Researcher: How does an antibody grip a surface where acidic, basic and aromatic side chains lie close together, and every polar contact competes with water? That is the problem at this site on a helix-turn-helix protein from Hyphomicrobiales.

The target sequence: MDIQQRVGQNIKSARTAAGLSQWQLVARIEALAEDTGVDQSYLSGLEAGRRNPTLQTLWLVAQALGVPLTQITDDGAIQAPG

The starting antibody Fv: VH: QVQLTESGPGLVAPSQSLSITCTVSGFKLTYSDIHWVRQPPGKGLEWLVVIWHDGEVDYNSALKSRLSISKDNSKSQVFLKMNSLQTDDTAMYYCARISQSGYWGQGTTLTVSS VL: DIELTQSPATLSVTPGDSVSLSCRASQSVEGSLHWYQQKSHESPRLLIKYVELSASGIPSRFSGSGSGTDFTLSINSVETEDFGMYFCQQGKDDLFTFGGGTKLEIK

Folding the sequences together gives this model.
């Protein structure tokens, strides 16, 4: 499973845990910024692992979900030594 | 002020290719989706393609083999090409920013005729 | 692909009437259903987004409702500037599709 699929699954999990539909999440993203480039079709592809989003897009999604960016970018990799 | 302006050849012969440009102002292509939509005379709207802020592209599956789209973020331009034109490709062609606010250009007419 | 069927194709009314325009999807579009108005010789204008949310600057006489597969645009007390074409549009998982339109014309 590649990183796009992992990030997409993390976003979907956080959204469903918040009790939000995709369009409800998009509405929250639109409330955060005027020029987002994210609608429900884009978000659907993002959750399915079909997108390679910008850092700004991931940041807006995390803010709209009320979670840290690290939660949606978590790839399950080895923790740093120490 | 958000503006989108289409620029195209107006008249093209059958079997030729369409090249049209959408020039935008008032927003950055790195933050927006740009769609192309066409409307044959007296008919409804047909979605063609979107280029997303990140450069990803989704096509209308019925037209995908004839379409290509690209953009130049620094010039605020989106480029549409359609190959193998036929008379039924005659339409008004719009570019639009559909996410959030639904801004559309005024359109450019394409007539495909000998 | 998700098909959108609009009915009726033409709706003839007198200014002051209240009307409802129907859009039915071949499968659920959830909340990703939007409405556009297009007057003669003009570009489409977004009226309603996500089923029921008014776009900026849209008169309150326009409202949307529905869910899943069945959606309605309502115009309370039609005004002379409201005559023209109305399109629904979906943008769910599938790519974007528009309905065939409803022409609102003066009786």
């Amino acid at each position: 499973m590649d990183i796009q699929q992992r990030v997409g699954q993390n976003i979907k999990s956080a959204r469903t845990a918040a009790g939000l539909s995709q369009w409800q999440l998009v509405a929250r993203i639109e409330a955060l910024a005027e020029d987002t480039g994210v609608d429900q079709s884009y978000l659907s592809g993002l959750e399915a692992g079909r997108r390679n989003p910008t850092l700004q897009t991931l940041w807006l999604v995390a803010q709209a979900l009320g979670v840290p960016l690290t939660q949606i970018t978590d790839d399950g990799a080895i923790q740093a030594p120490g | 002020q958000v503006q989108l302006t289409e620029s195209g050849p107006g008249l093209v012969a059958p079997s030729q290719s369409l090249s049209i440009t959408c020039t935008v102002s008032g927003f950055k292509l790195t933050y927006s989706d740009i769609h192309w939509v066409r409307q044959p005379p007296g008919k409804g709207l047909e979605w063609l393609v979107v280029i997303w802020h990140d450069g990803e592209v989704d096509y209308n599956s019925a037209l995908k083999s004839r379409l290509s789209i690209s953009k130049d973020n620094s010039k605020s331009q989106v480029f549409l090409k359609m190959n193998s034109l036929q008379t039924d490709d005659t339409a008004m062609y719009y570019c639009a920013r559909i996410s959030q606010s639904g801004y559309w250009g005024q359109g450019t007419t394409l007539t495909v005729s000998s | 692909d998700i098909e959108l069927t609009q009915s009726p194709a033409t709706l003839s009314v007198t200014p002051g009437d209240s009307v409802s325009l129907s859009c039915r999807a071949s499968q659920s579009v959830e909340g990703s259903l939007h409405w556009y108005q297009q007057k003669s010789h003009e570009s489409p204008r977004l009226l309603i987004k996500y089923v029921e949310l008014s776009a900026s600057g849209i008169p309150s006489r326009f409202s949307g409702s529905g869910s899943g597969t069945d959606f309605t645009l309502s115009i309370n007390s039609v005004e002379t500037e409201d005559f023209g074409m109305y399109f629904c549009q979906q943008g769910k998982d599938d790519l974007f599709t528009f309905g065939g339109g409803t022409k609102l014309e003066i009786k």

Modeller: All structures and binding outcomes here are computed predictions, not measurements. Numbering runs sequentially along each chain, with HC and LC marking the antibody's heavy and light chains. Each trial is compared with the reference, the best design so far.

Researcher: The first trial pairs LC K92Y with LC F96L in CDR-L3. The lysine grazes target Q40, and the phenylalanine rests on target S41. What happens?

Modeller: Predicted affinity is about the same. Both new side chains only brush the target, and LC D93 loses its hydrogen bond to target S44, so the lost contacts seem dispensable here.

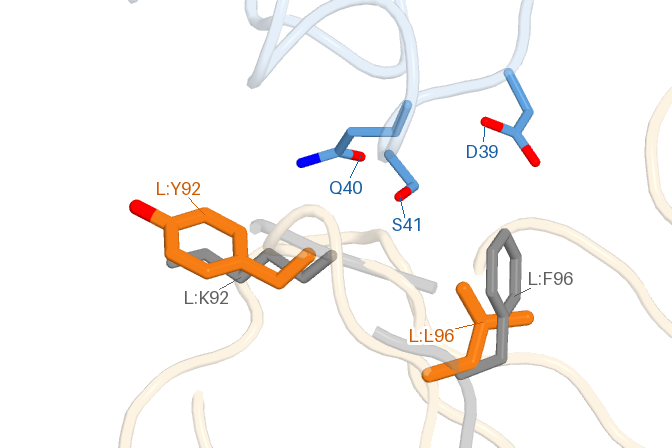
LC K92Y and LC F96L near target D39, Q40 and S41, with old side chains gray, new ones orange and target residues blue. Throughout, dashed lines are the polar contacts of just the one model drawn; a bond that most other predictions lack is treated as absent in the text.

Researcher: Next come HC W52F and LC D93G. The CDR-H2 tryptophan lies against target D39, S41, Y42 and R51, while the aspartate hydrogen-bonds to target S44.

Modeller: Predicted affinity is much lower, with no reliable binding pose. A smaller ring may cover that patch poorly, but glycine could also loosen CDR-L3.

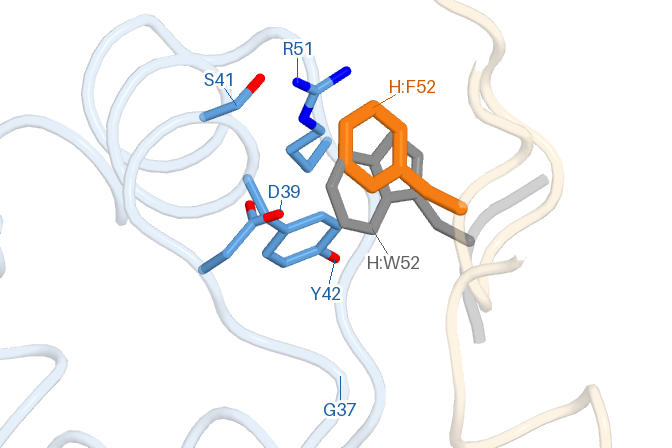
HC W52F beside target D39, S41, Y42 and R51.

Researcher: What about LC S32P, where the CDR-L1 serine sits against target Q40?

Modeller: There is no real change in predicted affinity. Proline keeps that packing, apparently enough here, although the backbone hydrogen bond between LC G91 and target S41 disappears.

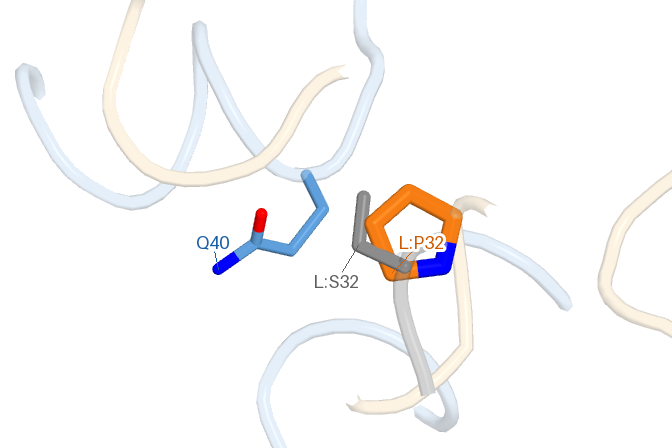
LC S32P next to target Q40.

Researcher: Consider HC Y31F with HC D54E. The CDR-H1 tyrosine touches target D35, hydrogen-bonds to target Q56 and pairs backbones with target G37. The CDR-H2 aspartate packs against and hydrogen-bonds to target Y42.

Modeller: Predicted affinity is lower, and the pose becomes uncertain. The longer glutamate might misplace its carboxylate, but the missing tyrosine hydroxyl cannot be ruled out.

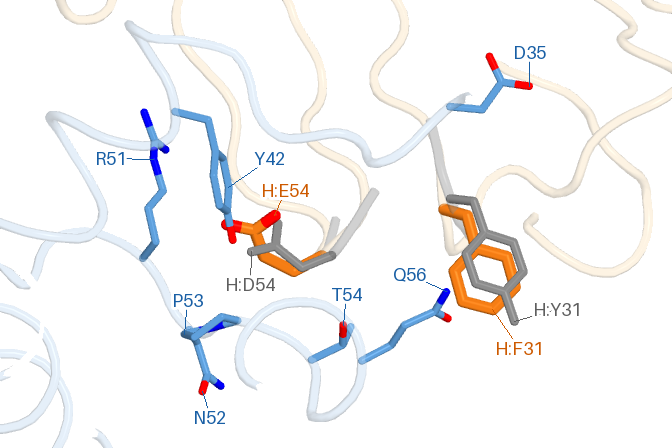
HC Y31F and HC D54E among target D35, Y42 and Q56.

Researcher: And LC F96N, replacing the ring on target S41?

Modeller: Predicted affinity holds level. Asparagine makes no lasting target contact, which suggests that the ring contributes little.

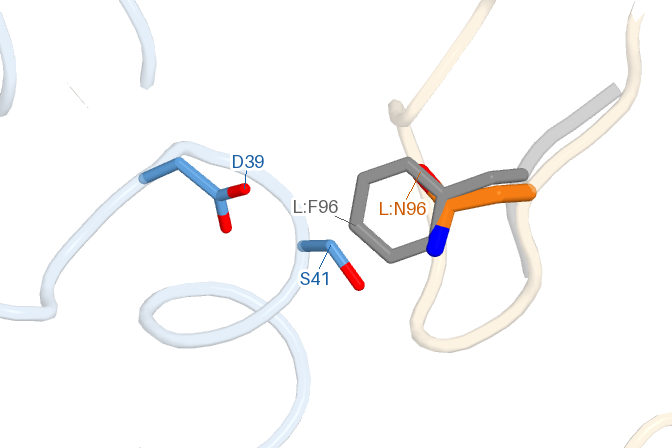
LC F96N near target D39 and S41.

Researcher: Now HC Q100H with LC G91S. The CDR-H3 glutamine hydrogen-bonds to the backbone of target E30, A33 and E34, and the glycine to that of target S41.

Modeller: These leave predicted affinity essentially unchanged. Histidine still bonds to target E30 and leans on target E34, while serine keeps the backbone link. Each plausibly does its predecessor's job well enough.

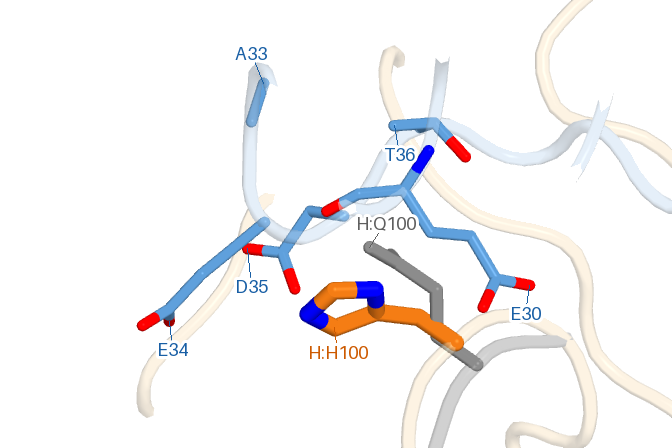
HC Q100H beside target E30, A33 and E34.

Researcher: Take HC Y31S with LC G31H. The tyrosine contacts target D35, G37 and Q56, while the CDR-L1 glycine hardly reaches target W23 and Q40.

Modeller: Predicted affinity is much higher, and this becomes the reference, with both replacements carried forward. Serine gives up target Q56, keeps the G37 link and hydrogen-bonds to the D35 backbone. Histidine settles against target W23, and LC Y50 gains packing and a hydrogen bond at target Q40. Covering an exposed tryptophan with a ring probably helps, though neither replacement can be credited alone.

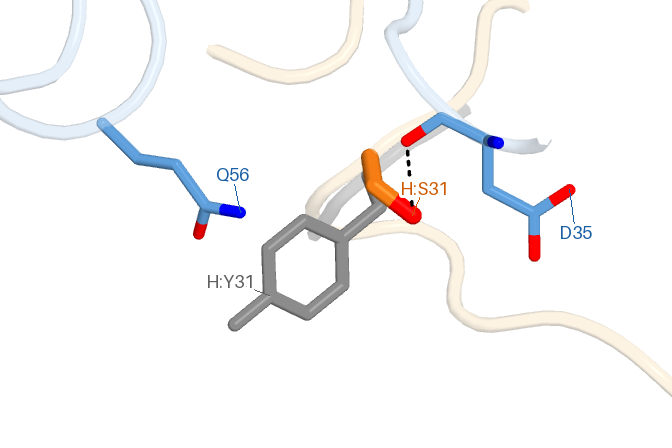
HC Y31S near target D35 and Q56.

Researcher: What does HC S31H do, given that serine's contacts with target D35 and G37?

Modeller: Predicted affinity barely moves. Histidine keeps the G37 link and trades the D35 hydrogen bond for one to target Q56. The two arrangements appear interchangeable.

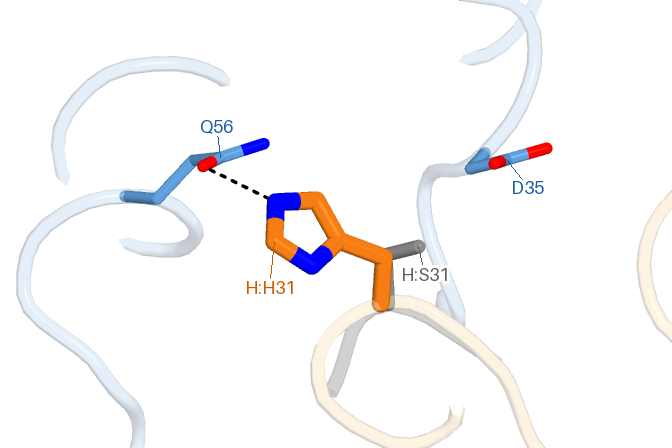
HC S31H near target D35 and Q56.

Researcher: Next are HC H53I and HC Q100M. The histidine lies against target Y42 and hydrogen-bonds to target T57 and the G37 backbone. The glutamine now bonds to target E34 and T36.

Modeller: The pair gives much lower predicted affinity. Isoleucine retains only packing on target Y42, methionine rests on target E30 and D39, and HC S31 loses target D35. Nonpolar side chains cannot replace those hydrogen bonds, a likely cost, though each one's share is unclear.

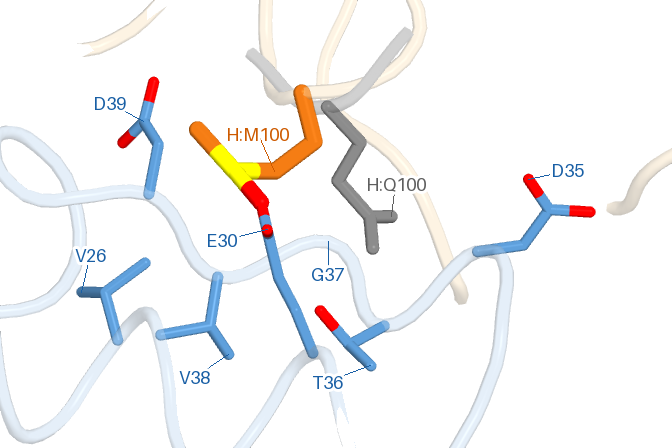
HC Q100M among target E30, T36 and D39.

Researcher: How about HC D54W with HC D58Y in CDR-H2? The first aspartate contacts target Y42 and N52, and the second forms a salt bridge with target R51.

Modeller: Predicted affinity is far lower, and the complex has no dependable arrangement. Bulky rings may crowd this patch, and they remove two negative charges near the target's arginine.

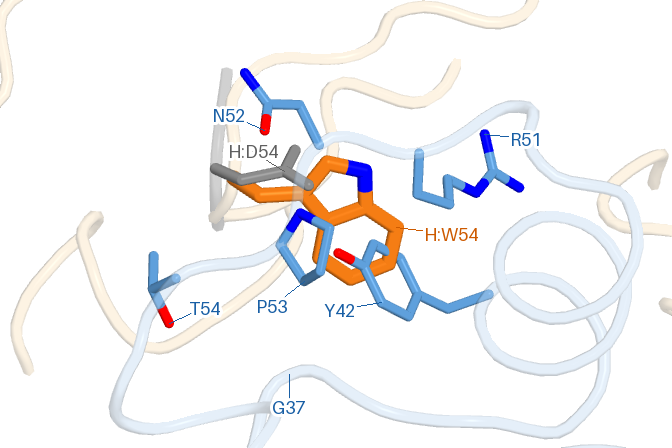
HC D54W, laid onto the earlier design's pose, near target Y42, R51 and N52.

Researcher: Then HC W52T with LC G91L? The tryptophan spans target D39, S41, Y42 and R51, while the glycine now only skims target Q40 and S41.

Modeller: Much lower predicted affinity results, without a trustworthy pose. Threonine offers far less surface than tryptophan, and leucine may lack room, so either could be responsible.

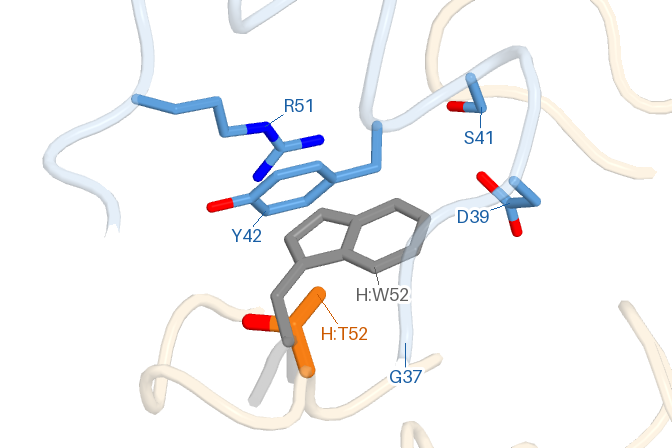
HC W52T beside target D39, S41, Y42 and R51.

Researcher: And HC W52D alone, against those same four target residues?

Modeller: Predicted affinity is again far lower, with the pose unresolved, and here one replacement suffices. Aspartate also puts negative charge near target D39, but the loss common to all three substitutes is the broad indole ring, which probably anchors this patch.

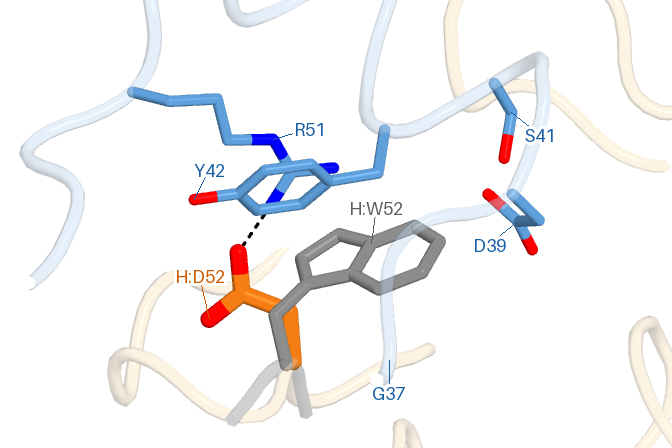
HC W52D beside target D39, S41, Y42 and R51.

Researcher: In CDR-L3, consider LC D94A with LC F96R. The aspartate has a salt bridge to target R50, and the phenylalanine touches target S41.

Modeller: Predicted affinity stays roughly where it is. Arginine pairs with target D39 and hydrogen-bonds to target S41, but the R50 bridge goes, as do LC D93's hydrogen bonds. Gains and losses may cancel.

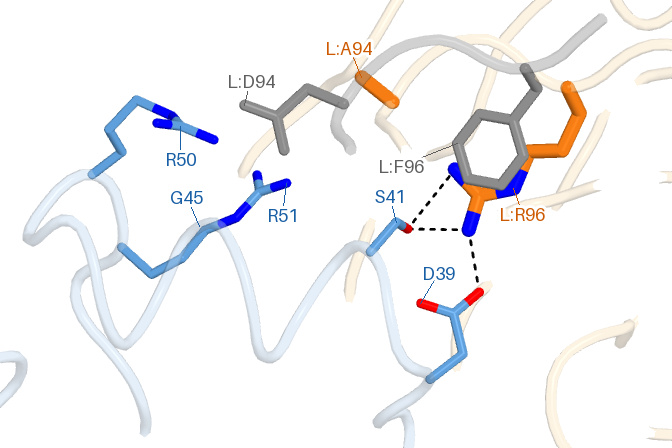
LC F96R and LC D94A near target D39, S41 and R50.

Researcher: What of LC S32E? That serine currently hydrogen-bonds to target Q40.

Modeller: Predicted affinity is lower. Glutamate packs against target Q40 and S41 and bonds to the S41 backbone, but its charge lands close to target D39. Repulsion likely outweighs the added contacts, which fits with uncharged proline being tolerated.

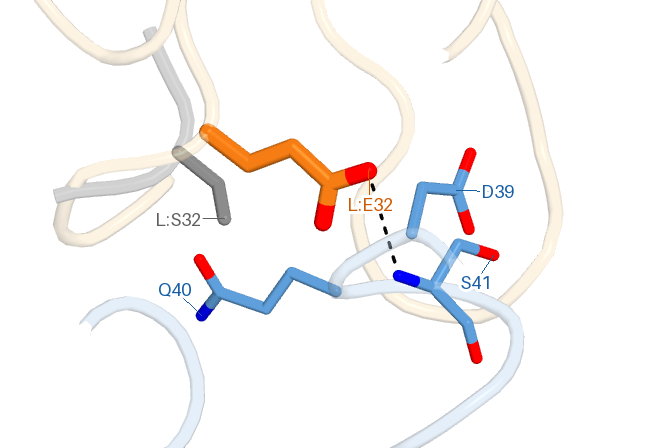
LC S32E near target D39, Q40 and S41.

Researcher: Now HC E56D, in CDR-H2, where glutamate makes only glancing contact with target R50 and N52.

Modeller: This gives higher predicted affinity and becomes the reference. Aspartate packs against target R51 and forms a salt bridge with it, although HC S31 loses its hydrogen bond to target D35. The charge is identical, so the shorter side chain presumably places it better.

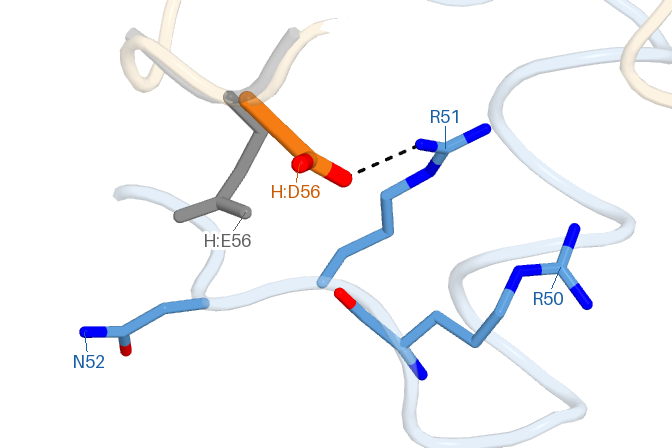
HC E56D near target R50, R51 and N52.

Researcher: And LC G91S with LC D93A? The glycine skims target Q40 and S41, while the aspartate hydrogen-bonds to target S44 and, through its backbone, to target S41.

Modeller: Predicted affinity comes out lower. Serine stays marginal, and alanine has no stable target contact. Losing the aspartate is a plausible cause, but its bonds vanish at no net cost in other trials, so contacts do not fully explain this.

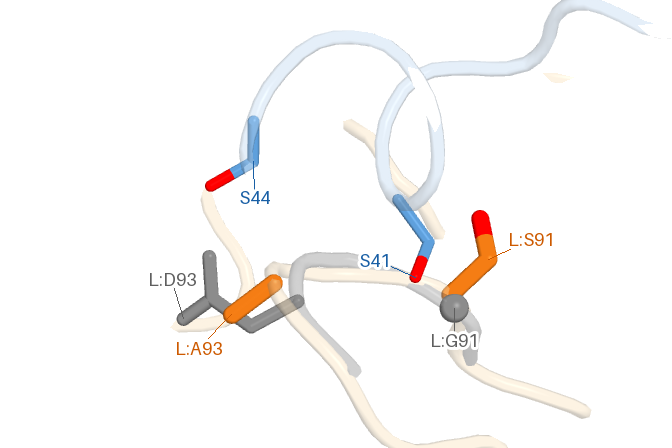
LC D93A and LC G91S near target S41 and S44.

Researcher: What about HC Q100R? In this reference the glutamine simply rests on target E30.

Modeller: Predicted affinity is much the same. Arginine adds a salt bridge to target E34 and hydrogen bonds to the backbone of target E30 and A33. Shedding water and fixing a flexible side chain may offset those gains.

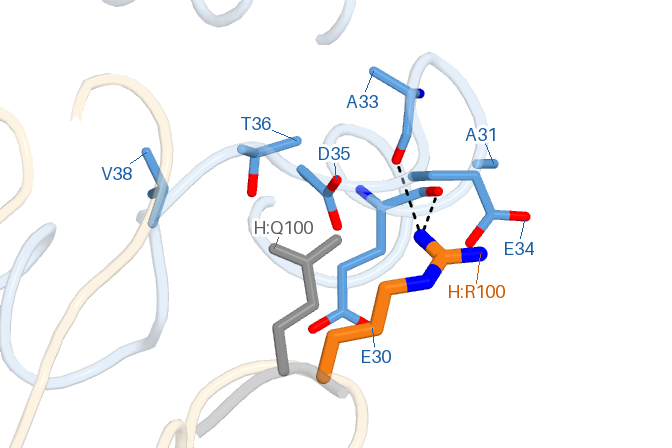
HC Q100R beside target E30, A33 and E34.

Researcher: Which design is best overall?

Modeller: The one carrying HC Y31S, LC G31H and HC E56D. Its predicted affinity is much higher than the start's, and its interface is modelled with confidence.

Its sequence: VH: QVQLTESGPGLVAPSQSLSITCTVSGFKLTSSDIHWVRQPPGKGLEWLVVIWHDGDVDYNSALKSRLSISKDNSKSQVFLKMNSLQTDDTAMYYCARISQSGYWGQGTTLTVSS VL: DIELTQSPATLSVTPGDSVSLSCRASQSVEHSLHWYQQKSHESPRLLIKYVELSASGIPSRFSGSGSGTDFTLSINSVETEDFGMYFCQQGKDDLFTFGGGTKLEIK

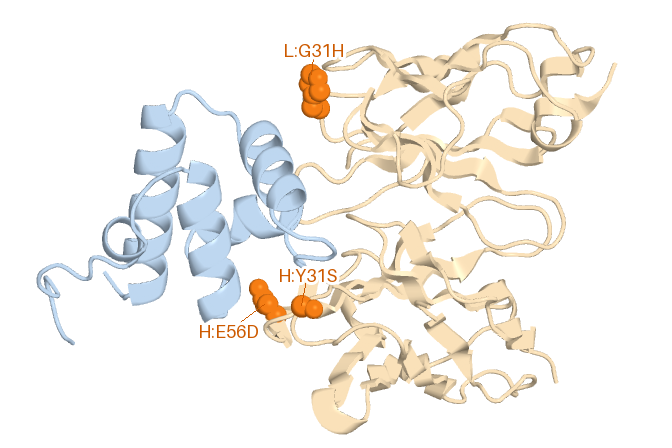
The whole final complex, with the target pale blue, the binder pale orange and side chains that differ from the start as orange spheres.

Researcher: So what does this target want from a binder?

Modeller: The predictions favor a CDR-H2 with tryptophan at HC 52 across target D39, S41, Y42 and R51, a hydrogen-bonding histidine at HC 53, and short acids at HC 54, 56 and 58, the last two facing target R51. They favor serine or histidine at HC 31, keeping the backbone link to target G37, and rings at LC 31 and 50 against target W23. Support for several of these comes only from paired replacements. Salt bridges from HC R97 to target D35 and LC K49 to target E30 persist but are untested.

HC 100 accepts several polar side chains, and LC 96 tolerates wide variation. The predictions argue against shrinking HC W52, placing an acid at LC 32 near target D39, or stripping polar groups from HC 53 and 100, or from HC 54 and 58, together.